Engineer: An arginine juts from a loop in a lysine-rich patch of our target, the transcriptional repressor SdpR from Planctomycetota. The binder is an antibody Fv, numbered sequentially along each chain.

Target: MPAADAPLPQTSPPPGDRLQSEMCSEKLKALGEPTRLRIVDLLRDGPANVSEIAESLQLPVVTTSHHLQVLAHAALVDRKKAGRKVVYSLPLDLLPASDAGHLNLGCCRLELPTPAADAV

Starting design: VH: EVQLVESGGGLVQPGGSLRLSCAASGFLVKYDAMNWVRQAPGKGLEWVGEITVFKDIVTTHYAESVKGRFTISRDDSKNSLYLQMNSLKTEDTAVYYCARPNALLRPSGGPEENPAPWGQGTTVTVSS VL: DIVMTQTPLSLSVTPGQPASISCKSSQSLLNENGDNFLNWVLQKPGQSPQRLIYEASNRDSGVPDRFSGSGSGTDFTLKISRVEAEDVGVYYCMQDLSLPTFGQGTKLEIK

In silico complex, binder last:
């Protein structure tokens, strides 16, 4: 059964391209970096501004801002002004409450490790 | 669809009070930042104040020209924003708009990316 | 307060010709991310304002691609590549790095 309620990509996939290879590739390239994966994981806990993300990951603000731009360009984070700060959050369609175990990329879904899988 | 509808404007004497309302639909005001902006007759736009929320903390800020006289509040059960205006002066005469300034800031936007709606405005006239 | 200065205050343009509006701020509008907190807002005759451009260069959804914003820091420009009759109105730049302030407005008319 197709997930007909999932948000559609902004552009239609080319005919005969089941993987939506252009869009899928852009999102996977954006996720294929250890720092950007840590940013996505951090944002699962809620929105944060660049300074909070940089401090949590012990990175320079400039570096953190660059990674956030890459994620935003791939539509893997939302950015929003909250007062005088720009805050980043995961798009609702990326991590829907009904399916918190996956990142929904539109083109495909990434299964996330279970939260209780940490080494306790 | 995202909409904002202001109401409550009218004629009032200097020193009087008036409460403006802004009814929102298509999003929840409790999770968003909201602005009041005014436009005096024949003049440009002037920011009046804001109500913002971040991590469940609600804050308000006001233009110096209205600070201490105007108060922004919201009623989550009615999905509405309010501007309480006290000690009104003739220079407060304007069309008052509510606006959603802090919409999504990503380049590609999705459906429902009508990010920064303004209401139609409500007119306040302060005159003796 | 950050003062926003627009030039010109009025433009009269033949349809199909370009238009350009300058906005200068009294302080840099760059935030800690390197984003420019500069917006362009249009108020058409008899209508409410509408945002066209946010963060200096990003078009809002539904804004025609003939509108473009550029600039950084203190100097910003809105360009319309080919003016159409529907583009008439007053254009404001607005900063929201701190407590928001607007420029004086630039009235665009068709000649």
């Amino acid at each position: 059964m197709p997930a007909a309620d999932a948000p559609l990509p902004q552009t239609s996939p080319p005919p005969g391209d089941r993987l939506q290879s252009e869009m899928c590739s852009e999102k996977l390239k954006a996720l294929g970096e250890p720092t950007r994966l840590r940013i996505v994981d951090l944002l699962r806990d809620g929105p944060a501004n660049v300074s909070e993300i940089a401090e949590s990951l012990q990175l320079p603000v400039v570096t953190t801002s660059h990674h956030l731009q890459v994620l935003a360009h791939a539509a893997l984070v939302d950015r929003k002004k909250a007062g005088r700060k720009v805050v980043y959050s995961l798009p609702l369609d990326l991590l829907p409450a009904s399916d918190a175990g996956h990142l929904n990329l539109g083109c495909c879904r990434l299964e996330l490790p279970t939260p209780a899988a940490d080494a306790v | 669809e995202v909409q904002l509808v202001e109401s409550g404007g009218g004629l009032v004497q200097p020193g009087g009070s008036l409460r403006l309302s802004c009814a929102a639909s298509g999003f929840l005001v409790k999770y968003d930042a909201m602005n009041w902006v005014r436009q005096a007759p024949g003049k440009g736009l002037e920011w009046v104040g804001e109500i913002t929320v971040f991590k469940d903390i609600v804050t308000t800020h006001y233009a110096e020209s209205v600070k201490g006289r105007f108060t922004i509040s919201r009623d989550d059960s009615k999905n509405s924003l309010y501007l309480q205006m006290n000690s009104l002066k003739t220079e407060d005469t304007a069309v008052y708009y509510c606006a959603r300034p802090n919409a999504l800031l990503r380049p590609s936007g999705g459906p429902e990316e009508n990010p920064a709606p303004w209401g139609q405005g409500t007119t306040v006239t302060v005159s003796s | 307060d950050i003062v926003m200065t627009q030039t010109p205050l009025s433009l009269s343009v033949t349809p199909g010709q370009p238009a350009s509006i300058s906005c200068k701020s009294s302080q840099s509008l760059l935030n800690e991310n390197g984003d420019n907190f500069l917006n362009w807002v249009l108020q058409k005759p008899g209508q409410s304002p509408q945002r066209l451009i946010y963060e200096a260069s990003n078009r809002d959804s539904g804004v025609p691609d003939r509108f473009s914003g550029s600039g950084s820091g203190t100097d910003f420009t809105l360009k319309i590549s080919r003016v159409e009759a529907e583009d008439v109105g007053v254009y404001y730049c607005m900063q929201d790095l701190s407590l928001p302030t607007f420029g004086q407005g630039t009235k665009l008319e068709i000649k």

Analyst: That arginine is R84. Every structure and binding effect here is inferred by computation, not observed. I label antibody residues heavy or light; the rest are the target's. The reference is the best design so far.

Engineer: What would you expect from light E to L at position 32?

Analyst: Probably weaker binding. Light E32 rests against V50, hydrogen-bonds to S51 and forms a salt bridge with K85. The variant has no reliable pose, but leucine cannot supply either polar bond, which may explain the loss.

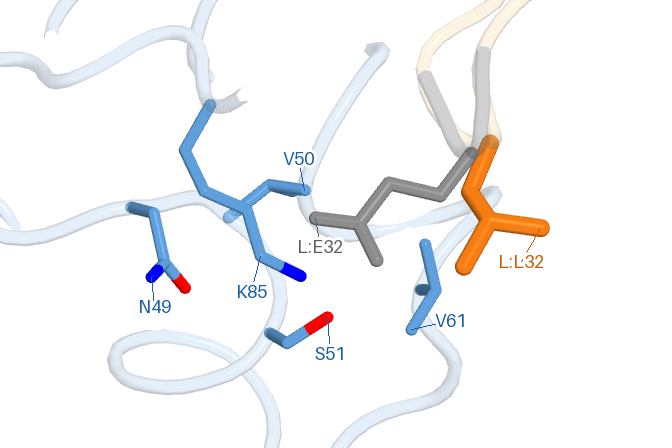
Light E to L at position 32, overlaid near V50, S51 and K85, with the old side chain gray, the new orange and target residues blue. Each close-up shows one of several predicted models, with close polar atoms joined by dashes; only those that persist from model to model count as bonds in the text.

Engineer: Predict the consequence of heavy F to I at position 54, heavy N to K at 102 and light N to M at 33.

Analyst: Probably weaker engagement. In the reference, heavy F54 touches P47, A82 and V87, heavy N102 touches K81, and light N33 hydrogen-bonds to S65 and Y88. Lysine might repel K81, but the variant's placement is uncertain and no mutation is isolated.

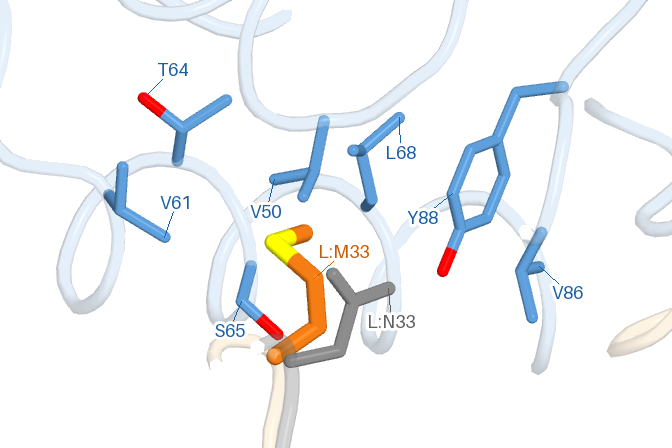
Light N to M at position 33, overlaid near V50, S65 and Y88.

Engineer: Would heavy E to T at position 50 and heavy R to H at 106 strengthen the grip?

Analyst: No, the predicted grip weakens. The original residues form salt bridges with R84 and D78, respectively. No dependable pose emerges, though removing both charges is a plausible cause.

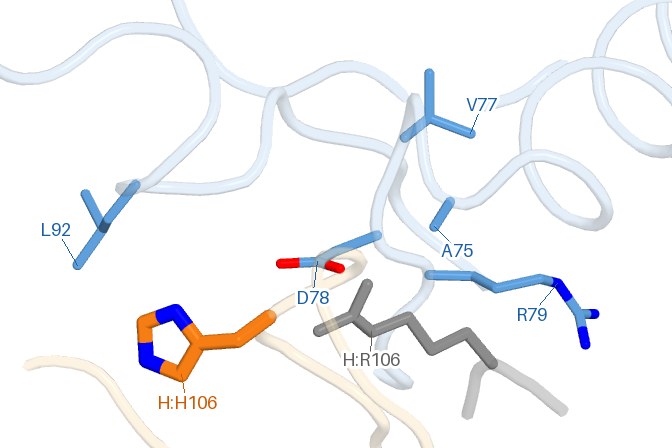
Heavy R to H at position 106, overlaid near D78 and R79.

Engineer: True or false: heavy S to N at position 108, light E to Q at 32 and light D to Y at 96 would cost binding.

Analyst: True, predicted binding falls. Heavy S108 only grazes A75, but light E32 pairs with K85 and light D96 with K81. Losing those acids may be the trouble, although the new contacts are unresolved.

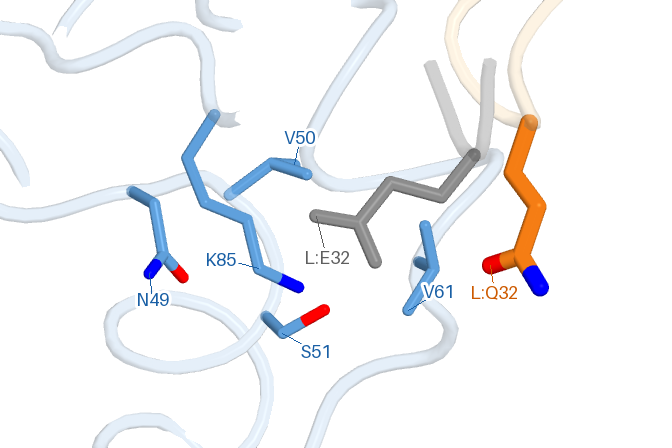
Light E to Q at position 32, overlaid near S51 and K85.

Engineer: Would heavy F to Y at position 54 outcompete the reference?

Analyst: Yes, it is predicted to, and it becomes the reference. The ring keeps V87 and trades P47 and A82 for E52. New hydrogen bonds reach E52 and the N49 backbone, suggesting that the hydroxyl suits this polar edge.

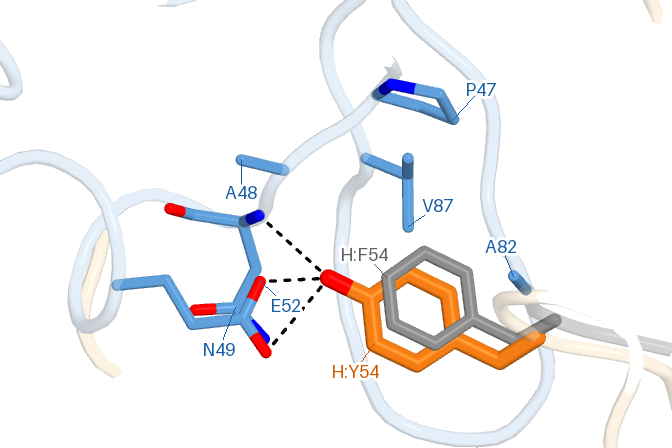
Heavy F to Y at position 54, with N49, E52 and V87.

Engineer: What would you expect from heavy Y to D at position 31 and light L to A at 97?

Analyst: Probably stronger binding, so both carry forward. Heavy 31 keeps its backbone hydrogen bond to K80, and light 97 still only brushes R84. Neighbouring light S98 gains a backbone hydrogen bond to R84, which may help, but neither mutation earns separate credit.

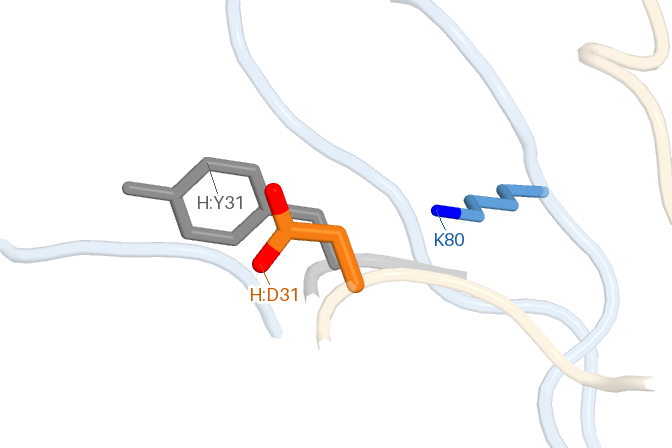
Heavy Y to D at position 31, with K80.

Engineer: Predict the effect of heavy V to L at position 29, heavy P to Y at 107 and light F to S at 37.

Analyst: Probably no change in engagement, so the reference stays. Heavy 29 makes no lasting contact either way. Heavy Y107 adds Q69 and R79 to proline's contacts with A72 and H73, while light 37 swaps packing against K81 and V86 for a hydrogen bond to K81. Gains and losses may cancel.

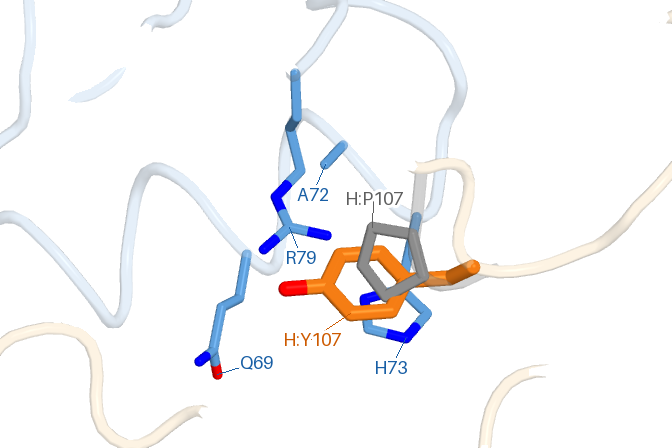
Heavy P to Y at position 107, overlaid near Q69, A72, H73 and R79.

Engineer: Would heavy G to I at position 109 tighten the grip?

Analyst: No, predicted binding stays roughly level. Neither residue holds a contact with the target, and glycine remains.

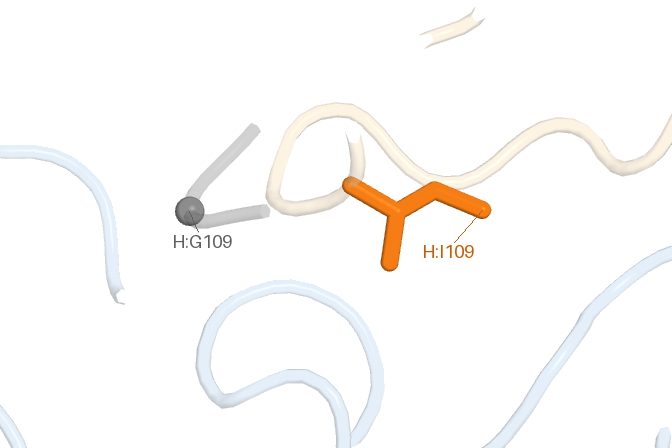
Heavy G to I at position 109, with no target residue close enough to draw.

Engineer: True or false: heavy T to R at position 52, light D to N at 35 and light D to E at 96 would cost binding.

Analyst: True, and the predicted loss is large. Heavy T52 lies against G83, while light D35 and light D96 pair with R79 and K81. The variant cannot be placed reliably. Adding a bulky cation and removing an acid may suit this basic surface poorly.

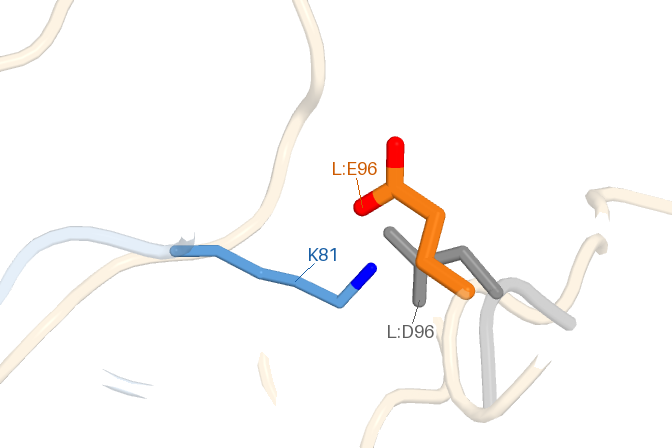
Light D to E at position 96, overlaid near K81.

Engineer: Would a variant with heavy D to Y at position 31, heavy L to W at 105 and light N to Q at 33 outcompete the reference?

Analyst: Yes, that is the prediction, and all three carry forward. Light Q33 keeps V50 and hydrogen bonds to S65 and Y88, and now packs against those two, perhaps through its longer reach. Heavy 31 and 105 retain their backbone bonds to K80 and R79. However, heavy 105 loses its K80 contact, and light E32 its bridge to K85.

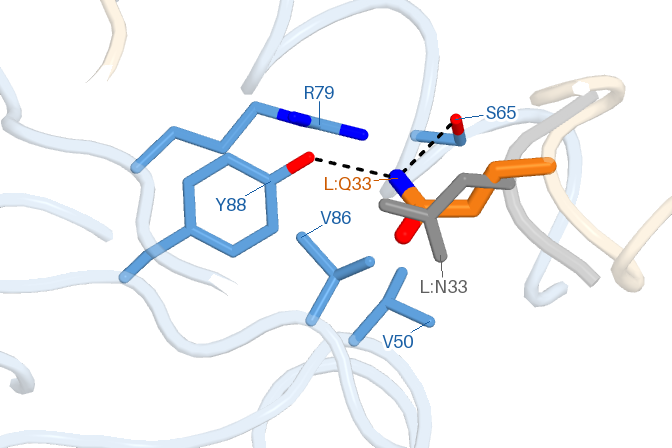
Light N to Q at position 33, with V50, S65 and Y88.

Engineer: What would you expect from heavy Y to F at both positions 31 and 54?

Analyst: Probably much weaker binding. Heavy F31 keeps the backbone bond to K80. Heavy F54 touches P47 and V87 but loses the hydrogen bonds to N49 and E52. Alongside the earlier single-mutation trial, this implicates the hydroxyl of heavy Y54.

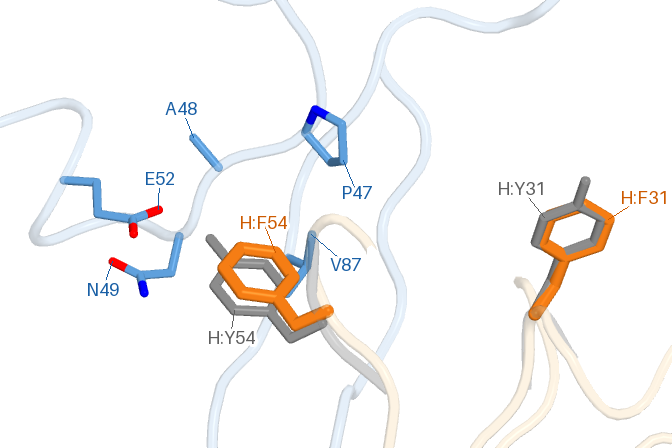
Heavy Y to F at positions 54 and 31, with P47, N49, E52 and V87.

Engineer: Predict the consequence of heavy K to Y at position 55 and heavy A to D at 103.

Analyst: Probably weaker engagement. Heavy 55 gives up its salt bridge with E52, packs broadly and hydrogen-bonds to E52 and the N49 backbone. Heavy Y54 loses those same bonds, though it gains another to N49, so the tyrosines may compete. Heavy 103 goes from skimming R79 and K80 to touching K81.

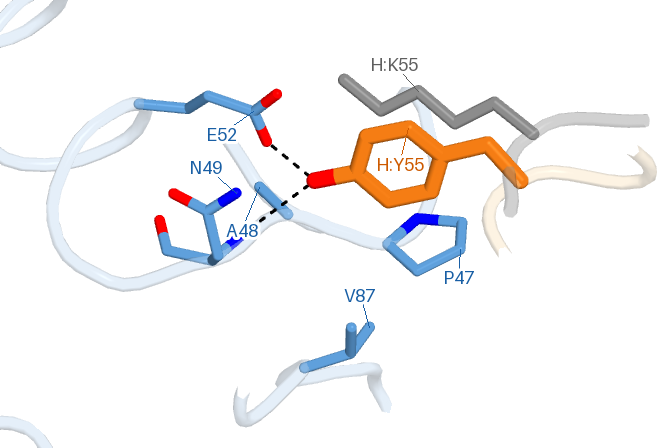
Heavy K to Y at position 55, with P47, N49, E52 and V87.

Engineer: Would heavy W to P at position 105, light Q to N at 33 and light F to D at 37 strengthen the grip?

Analyst: Yes, predicted binding strengthens, making this the reference. Light D37 replaces ring packing with a salt bridge to K81. The pose shifts, and heavy L104 settles against R79, K81 and V86. These gains may outweigh the losses, which include heavy 105's backbone bond to R79, heavy D32's bridge to K80, heavy Y54's bond to N49 and some packing at light 33.

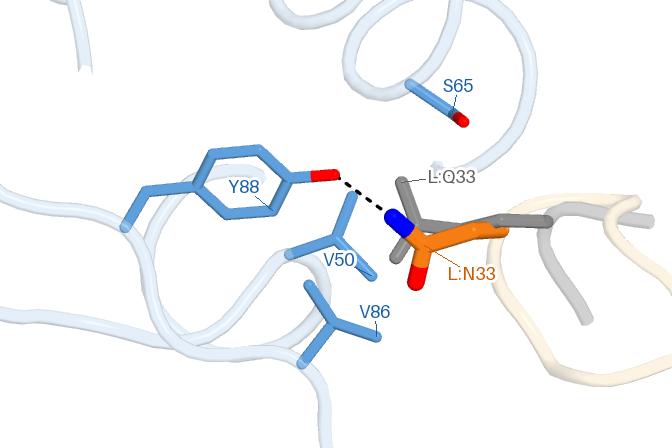
Light Q to N at position 33, with V50, S65 and Y88.

Engineer: True or false: heavy Y to N at position 54, heavy K to V at 55 and light E to Y at 32 would cost binding.

Analyst: True, by a wide predicted margin. In the reference, both heavy residues bond to E52, and light E32 again bridges to K85. No trustworthy pose emerges, perhaps because both anchors are disturbed together.

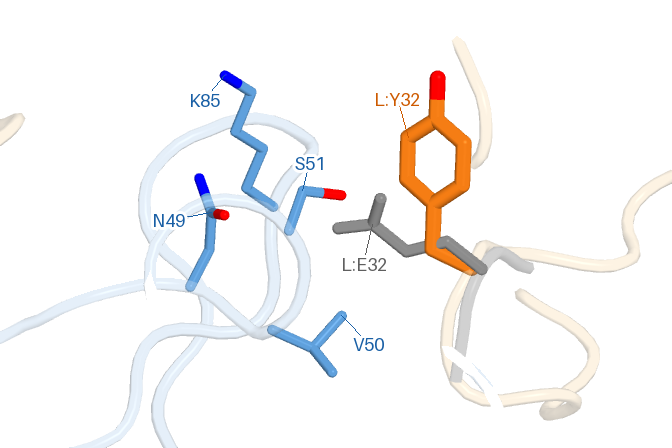
Light E to Y at position 32, with V50, S51 and K85.

Engineer: Would a variant with heavy S to K at position 108, light E to M at 32 and light S to W at 98 outcompete the reference?

Analyst: No, it is expected to lose. Heavy 108 exchanges its D78 hydrogen bond and P91 contact for a salt bridge with E26. Light W98 preserves the backbone bond to R84. Light M32 keeps V50 but loses S51 and K85, a plausible contributor.

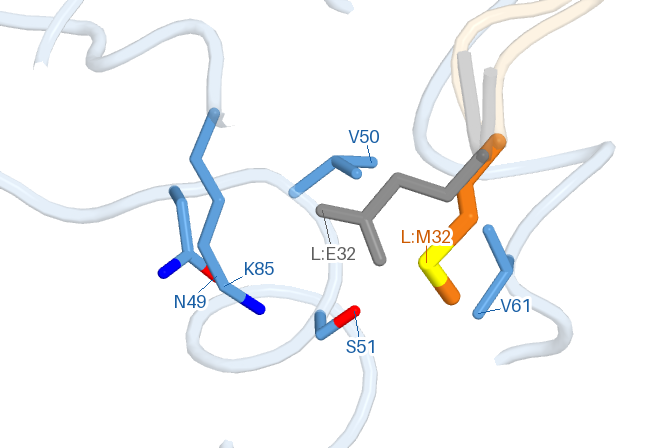
Light E to M at position 32, with V50, S51 and K85.

Engineer: Which design ranks best overall?

Analyst: The one from the thirteenth trial, predicted to bind far better than the start, with moderate confidence in its interface. It differs by heavy Y54, heavy P105, light D37 and light A97.

Final design: VH: EVQLVESGGGLVQPGGSLRLSCAASGFLVKYDAMNWVRQAPGKGLEWVGEITVYKDIVTTHYAESVKGRFTISRDDSKNSLYLQMNSLKTEDTAVYYCARPNALPRPSGGPEENPAPWGQGTTVTVSS VL: DIVMTQTPLSLSVTPGQPASISCKSSQSLLNENGDNDLNWVLQKPGQSPQRLIYEASNRDSGVPDRFSGSGSGTDFTLKISRVEAEDVGVYYCMQDASLPTFGQGTKLEIK

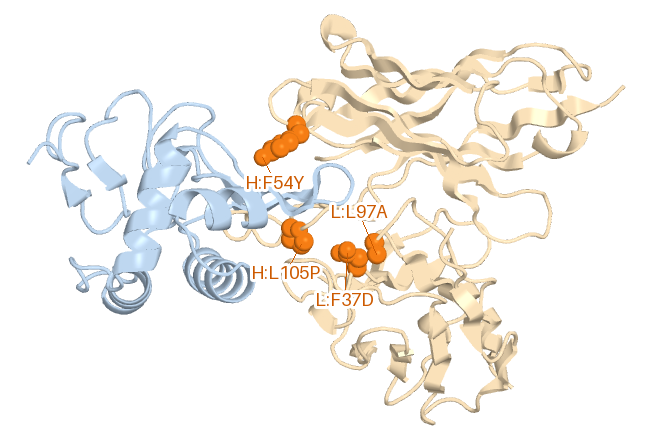
The whole final complex, with the target pale blue, the binder pale orange and side chains that differ from the start as orange spheres.

Engineer: What does this target want from a binder?

Analyst: The predictions favor acids facing its basic residues: heavy E50 at R84, light E32 at K85, light E55 at R79, and light D37 and light D96 at K81. Heavy K55 and heavy R106 answer E52 and D78. Heavy 54 does best with tyrosine, combining packing and hydrogen bonding. Heavy L104 supplies hydrophobic contact along the strands, and an amide at light 33 reaches Y88.

They disfavor replacing light E32 with a hydrophobic residue or removing heavy Y54's hydroxyl. Stripping other charge pairs also looks risky, though that evidence comes from combined mutations.